Mutating a minibinder against the DIX domain of human Dixin

The starting design was an 83-residue helical minibinder that sat against the strands and neighbouring loops of the DIX domain of human Dixin, mainly through its third and fourth helices. All structures and binding outcomes here were computed, not measured.

Target sequence: CTKVLYFTDRSLTPFMVNIPKRLEEVTLKDFKAAIDREGNHRYHFKALDPEFGTVKEEIFHDDDAIPGWEGKIVAWVEEDH

Starting binder: SREAVIAKVKAFIRKHPDPRKAALMKFQLKKIEEEGLPDEELEALADFLDEFGDDDDAAWDTQFDFLEENKGFTPEVRARILR

Co-folded model of the target and the binder:
């Protein structure tokens, strides 16, 4: 299982869910299903970039893999207006 | 329940030597008591403390980074928490 920590625009407290897949197998589609939030959103994920260090990476496509951070998924879920 | 989450936050504040974590939880407690939080957010806070309360790293660092972006705090409160 992969532990997910995600922040929204509306809460100071992050939310936690588990995705029943190994981190390397989790896609944005899996992430969207796990958080089950309606409407349009933008998704940024905490990642380690070999050149720039810790970055926030925006992921757009359902089939894209999610970068991990220290064995977890750490995300910001923003409403897209 | 709201009362159960308040009790958990208070216990965390009493137990924790890290003043930044305690200060953040005191602020959250004040917000709960004065404004209230939706049940979803209360449950998330309880789950966060259960999972990461004694943890020293990525979850807490991320929460502090999020707070530095001005969500929910005045400059004075942020200065006290982040010193």
């Amino acid at each position: 299982c992969t532990k997910v920590l995600y922040f929204t625009d509306r809460s100071l407290t992050p939310f936690m869910v588990n995705i029943p897949k190994r981190l390397e197998e989790v896609t944005l589609k899996d992430f969207k299903a796990a958080i089950d939030r309606e409407g349009n959103h933008r998704y940024h994920f905490k990642a380690l970039d070999p050149e720039f260090g810790t970055v926030k990476e925006e992921i757009f496509h359902d089939d894209d893999a999610i970068p991990g951070w220290e064995g977890k998924i750490v995300a910001w879920v923003e409403e897209d207006h | 329940s709201r009362e159960a989450v308040i009790a958990k936050v208070k216990a965390f504040i009493r137990k924790h030597p890290d003043p930044r974590k305690a200060a953040l939880m005191k602020f959250q407690l004040k917000k709960i008591e004065e404004e209230g939080l939706p049940d979803e957010e209360l449950e998330a806070l309880a789950d966060f403390l259960d999972e990461f309360g004694d943890d020293d790293d990525a979850a807490w660092d991320t929460q502090f980074d999020f707070l530095e972006e001005n969500k929910g705090f005045t400059p004075e409160v942020r200065a006290r928490i982040l010193r």

Binder helix 3 lay along target S11 and T13 to M16, with salt bridges from binder E40 and E51 to target R37 and K3. Helix 4 covered target F7, V74 and W76. Side chains from helices 2 and 4 gathered around L12, a leucine in a target loop. Each round mutated the best design so far, called the parent sequence below, and was compared with it.

Round 1 tried E51D/E69D/K71M, which in the model appeared to leave the binder far worse at binding. Binder E51 had formed the bridge to target K3, E69 had grazed target K56, and K71 had hydrogen-bonded to the backbone of target D9. The shorter aspartate may have fallen short of its partner, and methionine cannot donate that hydrogen bond, but the mutant could not be placed reliably enough to check either idea.

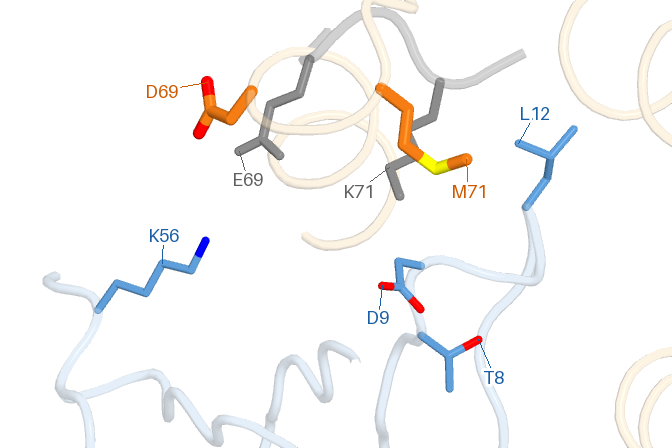
K71M and E69D near target T8, D9, L12 and K56, with old side chains gray, new ones orange and target residues blue. Throughout, dashed lines are the polar contacts of just the one model drawn; only those that persist from model to model count as bonds in the text.

In round 2, modeling suggested that with A58D/K71F the binder lost affinity. Binder A58 had sat at the edge of target W69 and E70, so an aspartate there might have been repelled by the glutamate, while phenylalanine could not keep the hydrogen bond of binder K71. Again the bound position was too uncertain to show new contacts, and the starting design remained the parent.

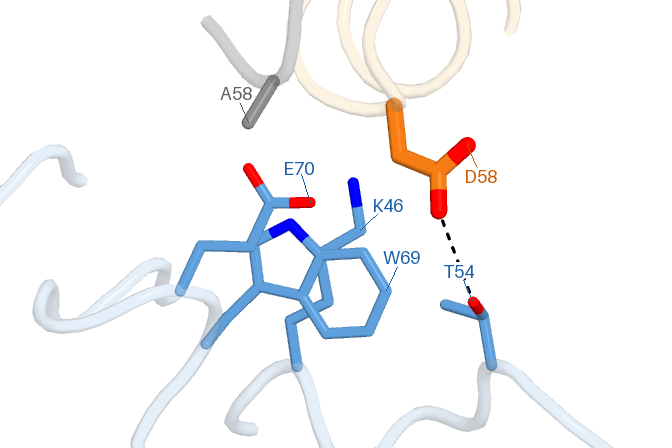
A58D beside target K46, T54, W69 and E70.

Once Q63F/F66H was made in round 3, the binder was predicted to grip the target more tightly than the parent sequence did. Binder Q63 had touched target F7 and P14 and hydrogen-bonded to the L12 backbone, whereas the phenylalanine rested on target T13 and P14. Binder F66 had leaned on target F7, L12 and W76. Histidine kept the F7 contact and made hydrogen bonds to target W76 and the S11 backbone, suggesting that this spot suited a ring with polar atoms. Binder D65 also gained a salt bridge to target K46. Both mutations were carried forward.

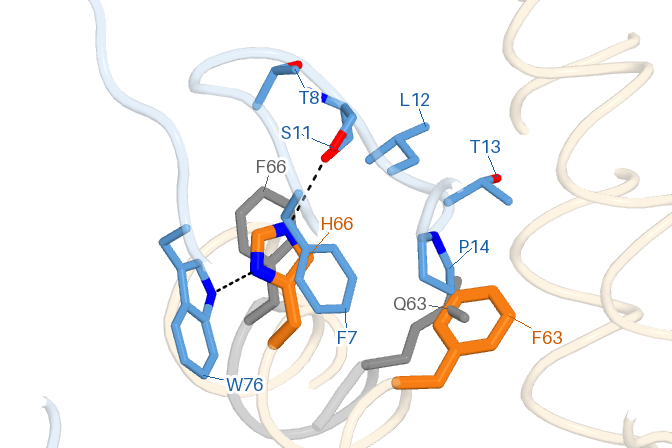
Q63F and F66H among target F7, S11, T13, P14 and W76.

Round 4 brought F63M/K71Q, and the binder was now expected to bind less readily. Binder M63 still lay against target T13 and P14, though a flexible chain may fit a proline less well than a flat ring does. Binder Q71 stayed on target L12 without the lysine's bond to the D9 backbone. Elsewhere, binder E41 lost its hydrogen bonds to the backbone of target L12 and T13. Either mutation could have been responsible, and neither was kept.

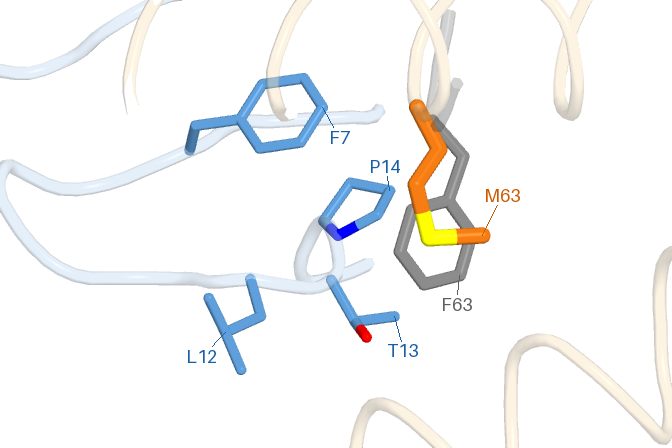
F63M next to target F7, L12, T13 and P14.

In round 5, the prediction placed E41L/F48A/E69D far below the parent sequence. Binder E41 had held the backbone of target L12 and T13, F48 had covered target P14, and E69 had paired with target K56. No trustworthy complex emerged for the mutant. A leucine side chain cannot accept hydrogen bonds, which made E41L a plausible cause, but the lost ring and shortened acid could also have contributed.

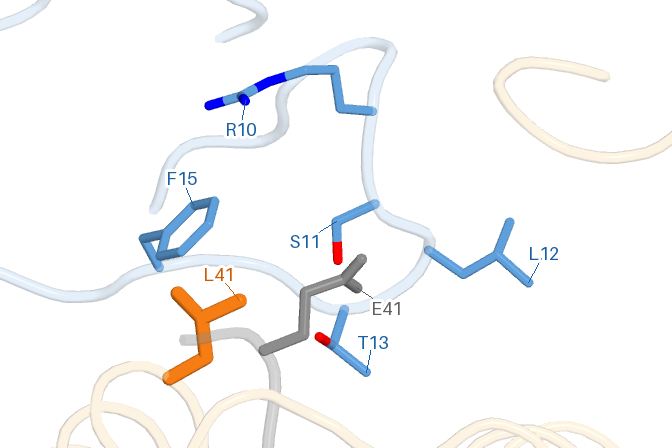
E41L by target R10, S11, L12, T13 and F15.

With Q28T/F48V/A58E in round 6, predicted binding stayed put. Binder E58 kept alanine's contacts with target W69 and E70, adding a hydrogen bond to that tryptophan and a salt bridge to target K46. Binder V48 still reached target P14. However, T28 gave up glutamine's bond to the target L12 backbone, and binder E51 lost its bridge to target K3. Gains and losses may have cancelled, and the parent was unchanged.

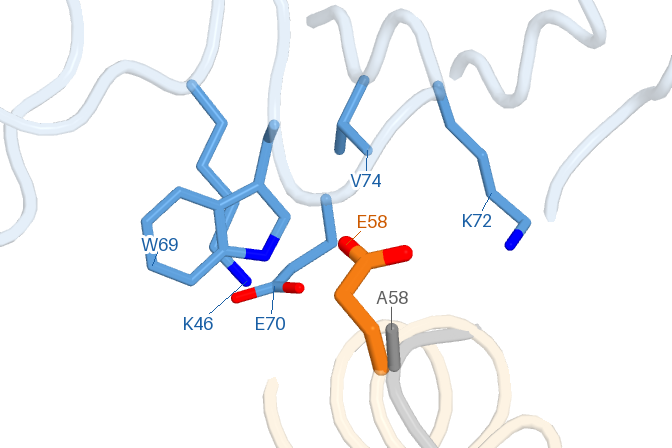
A58E with target K46, W69, E70, K72 and V74.

Round 7 tried T62V, which in the model appeared to leave the binder better at binding. The threonine, in helix 4, had touched target F7 and V74 and hydrogen-bonded to target K46. Valine has nearly the same shape, with a methyl in place of the hydroxyl. It gave up the bond, kept both nonpolar contacts and added target L5. Covering this greasy patch on the strands seemed to outweigh the polar losses, which included the bridge from binder D65 to target K46. T62V joined the parent.

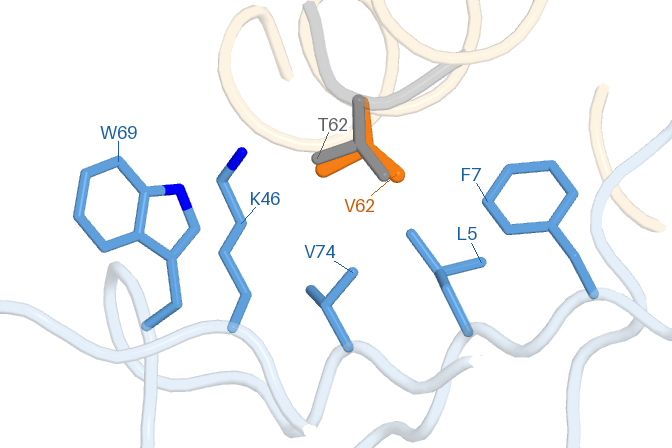
T62V against target L5, F7, K46, W69 and V74.

In round 8, modeling suggested that A59V/H66I cost the binder affinity. Binder V59 settled against target K72, which alanine had only brushed. Binder I66 touched target F7 and W76 but could not make histidine's hydrogen bonds to W76 and the S11 backbone. Their loss was a likely explanation, though the two mutations were not separated. Both were dropped.

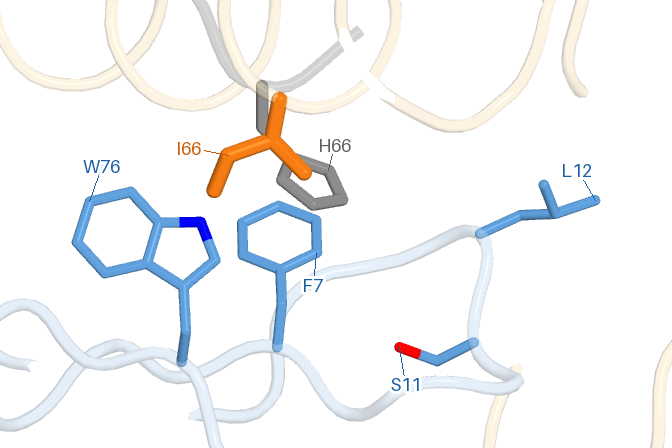
H66I near target F7, S11, L12 and W76.

Once H66F was made alone in round 9, the predicted grip was looser than that of the parent sequence. Restoring the original phenylalanine put a ring against target F7 and W76 but removed both hydrogen bonds and the contact with target L12. Binder V62 also slipped off target L5, and binder E69 lost its bridge to target K56. This reversal isolated a preference for histidine, probably owing to its ring nitrogens, and H66 stayed.

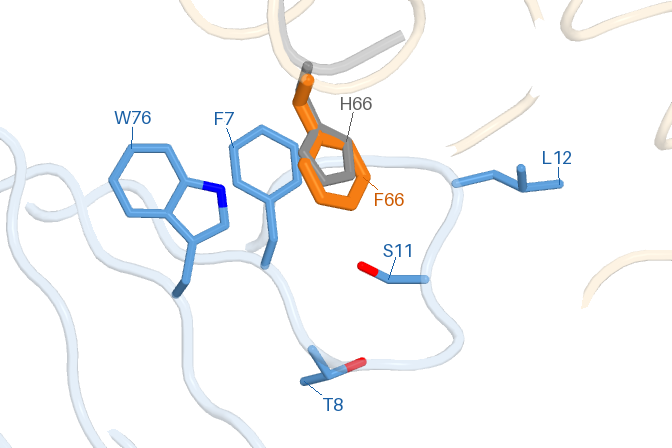
H66F beside target F7, T8, S11, L12 and W76.

Round 10 brought Q28E/V62A, and the binder was expected to bind less readily. Binder E28 gained a hydrogen bond to target T13, where glutamine had made only glancing contact. Binder A62 still touched target F7 and V74 but no longer reached L5. Alanine probably underfilled the space that valine had occupied, although the new charge may have played a part. The pair was discarded.

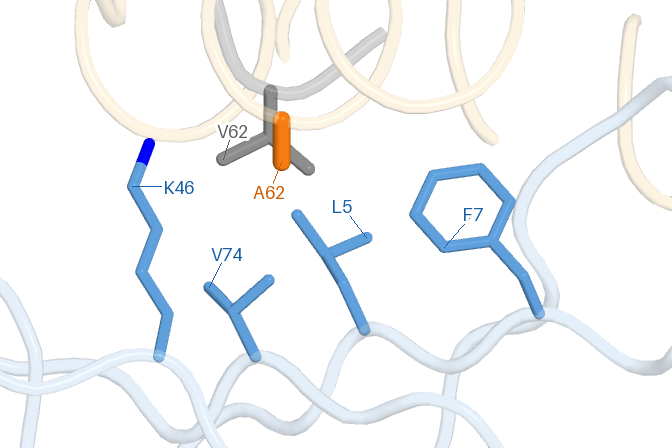
V62A facing target L5, F7, K46 and V74.

In round 11, the prediction placed Q28L/K31Q/A58S above the parent sequence. On helix 2, binder L28 and Q31 both rested on target L12, which their predecessors had only skimmed in the parent. On helix 4, S58 kept alanine's contact with target E70, added target W69 and hydrogen-bonded to target K72. Pairing two leucines and offering a hydroxyl to a lysine both made chemical sense, but the credit could not be divided. All three were carried forward.

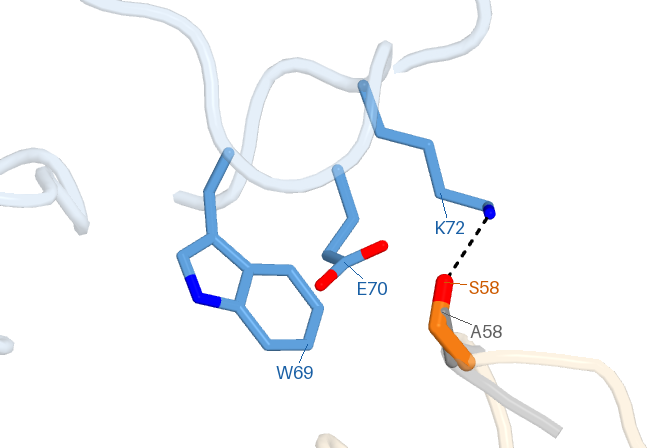
A58S alongside target W69, E70 and K72.

With H66Y/R83Y in round 12, computed binding held about steady. Like histidine, binder Y66 touched target F7 and L12 and bonded to the S11 backbone. It traded the hydrogen bond to target W76 for a packing contact and added a bond to the target T8 backbone, consistent with this site favoring a polar ring. At the binder's C terminus, Y83 lost arginine's salt bridge to target D9 and found no lasting replacement. The parent stood.

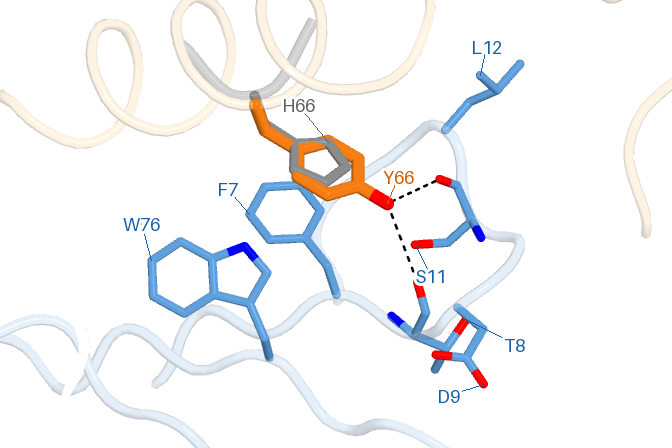
H66Y among target F7, T8, S11, L12 and W76.

Round 13 tried R78Q/R83Q, which in the model appeared to leave the binder no better or worse. Binder R78, in helix 5, had touched target L12 and bonded to the R10 backbone, while R83 had paired with target D9. Neither glutamine held a steady contact, so those interactions apparently contributed little, as is common for long, exposed side chains. The mutations were not kept.

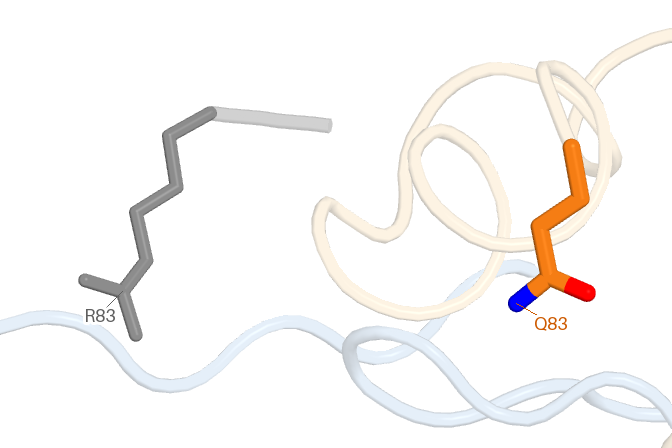
R83Q, with the old binder laid onto the new pose and no target residue close enough to draw.

In round 14, modeling suggested that with Q31K/K71A the binder gained affinity. The restored binder K31 lay on target L12 just as glutamine had. Binder K71 no longer had a stable target contact by this stage, and alanine only grazed target L12. These contacts did not explain the gain. The double mutant became the parent.

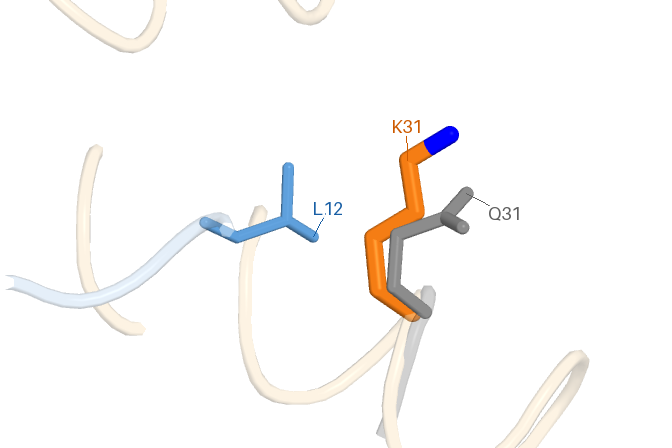
Q31K next to target L12.

Once D57P was made in round 15, the binder was predicted to grip about as tightly as the parent sequence. Proline, in the loop before helix 4, removed aspartate's salt bridge to target K72 and made no regular contact itself. Neighbouring binder D56 took over the bridge, which may have cushioned the change. D57 was retained.

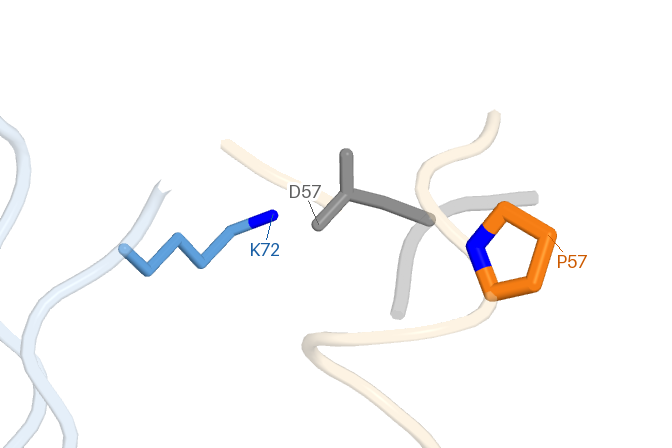
D57P near target K72.

Round 16 brought V5T/K30E/D47A, and the binder was expected to bind much as before. Binder positions 5 and 30, in helices 1 and 2, had no persistent target contact before or after, and position 47 only brushed target M16 with either side chain. Their peripheral placement probably explained the tolerance, even though binder E41 lost some hydrogen bonding to target T13. None was adopted.

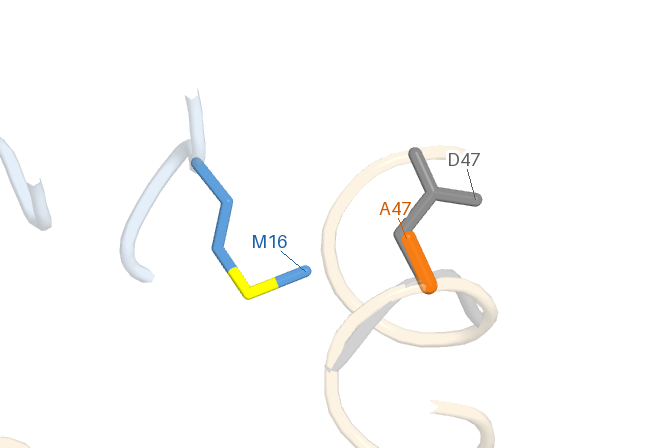
D47A beside target M16.

In round 17, the prediction placed K31Q level with the parent sequence, so lysine stayed. Both side chains lay against target L12, presumably through their nonpolar stems. This variant also differed from the round 11 design only by K71A, which pointed to that mutation as the source of the predicted gain in round 14.

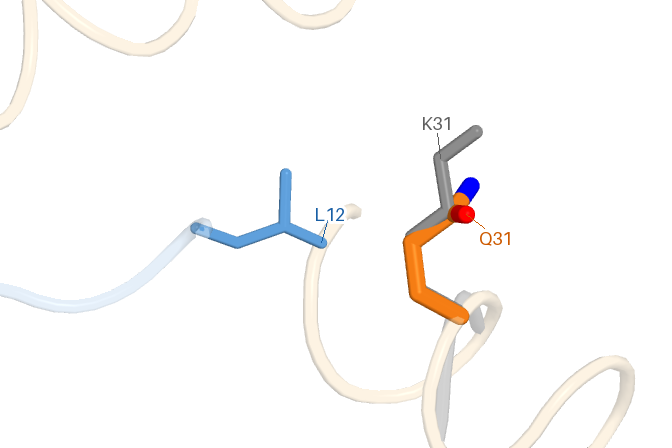
K31Q against target L12.

With D61E/R78E/R83Q in round 18, predicted binding stayed where it was. The longer binder E61 reached target W69, which aspartate had hardly touched. Binder positions 78 and 83 had no steady contact in either this parent or the mutant, which probably explained why even a charge reversal was tolerated. The parent was kept.

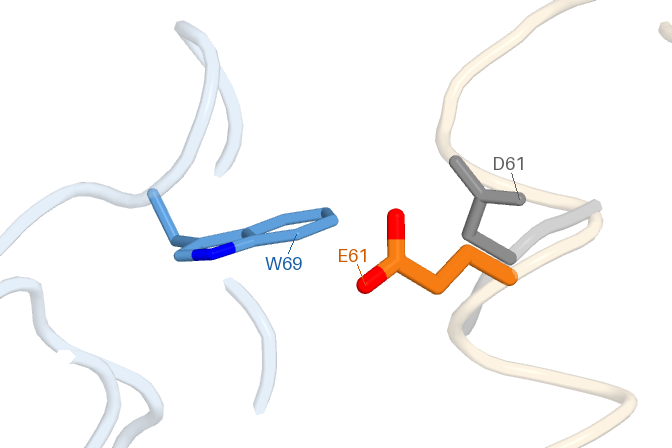
D61E by target W69.

The best design overall was the one from round 14. It carried Q28L/A58S/T62V/Q63F/F66H/K71A relative to the start, was predicted to bind far better, and had a confidently modeled interface.

Final binder: SREAVIAKVKAFIRKHPDPRKAALMKFLLKKIEEEGLPDEELEALADFLDEFGDDDDSAWDVFFDHLEENAGFTPEVRARILR

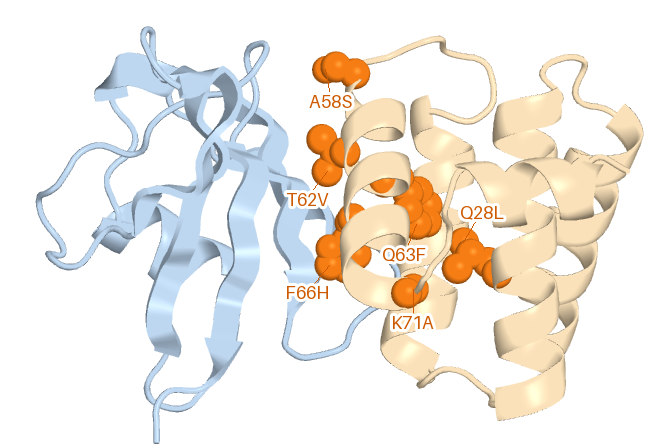
The whole final complex, with the target pale blue, the binder pale orange and side chains that differ from the start as orange spheres.

Taken together, the predictions favored nonpolar cover for the target's strands, combined with hydrogen bonds to its S11 to T13 loop. On binder helix 4, that meant valine at 62 over target L5, F7 and V74, phenylalanine at 63 on target T13 and P14, and a hydrogen-bonding ring at 66 between target S11 and W76. Single mutations supported V62 and H66 most directly, and tyrosine looked workable at 66. On helix 3, the favored design used E41 to hold the target loop's backbone and a hydrophobic residue at 48 on target P14. It surrounded target L12 with binder L28, K31, L37 and L67, set a small polar S58 beside target K72, and preferred alanine to lysine at binder position 71.

Around that core, binder E40, E51, D57, D65 and E69 met target R37, K3, K72, K46 and K56, respectively, although a neighbouring acid could stand in for D57. The binder's C-terminal arginines appeared dispensable. The predictions argued against a purely hydrophobic side chain at binder position 66 and against threonine at 62. Less certainly, because these changes came in combinations, they also argued against shrinking 62 to alanine, replacing the ring at 63 with methionine, putting leucine at 41, or shortening the glutamates at 51 and 69.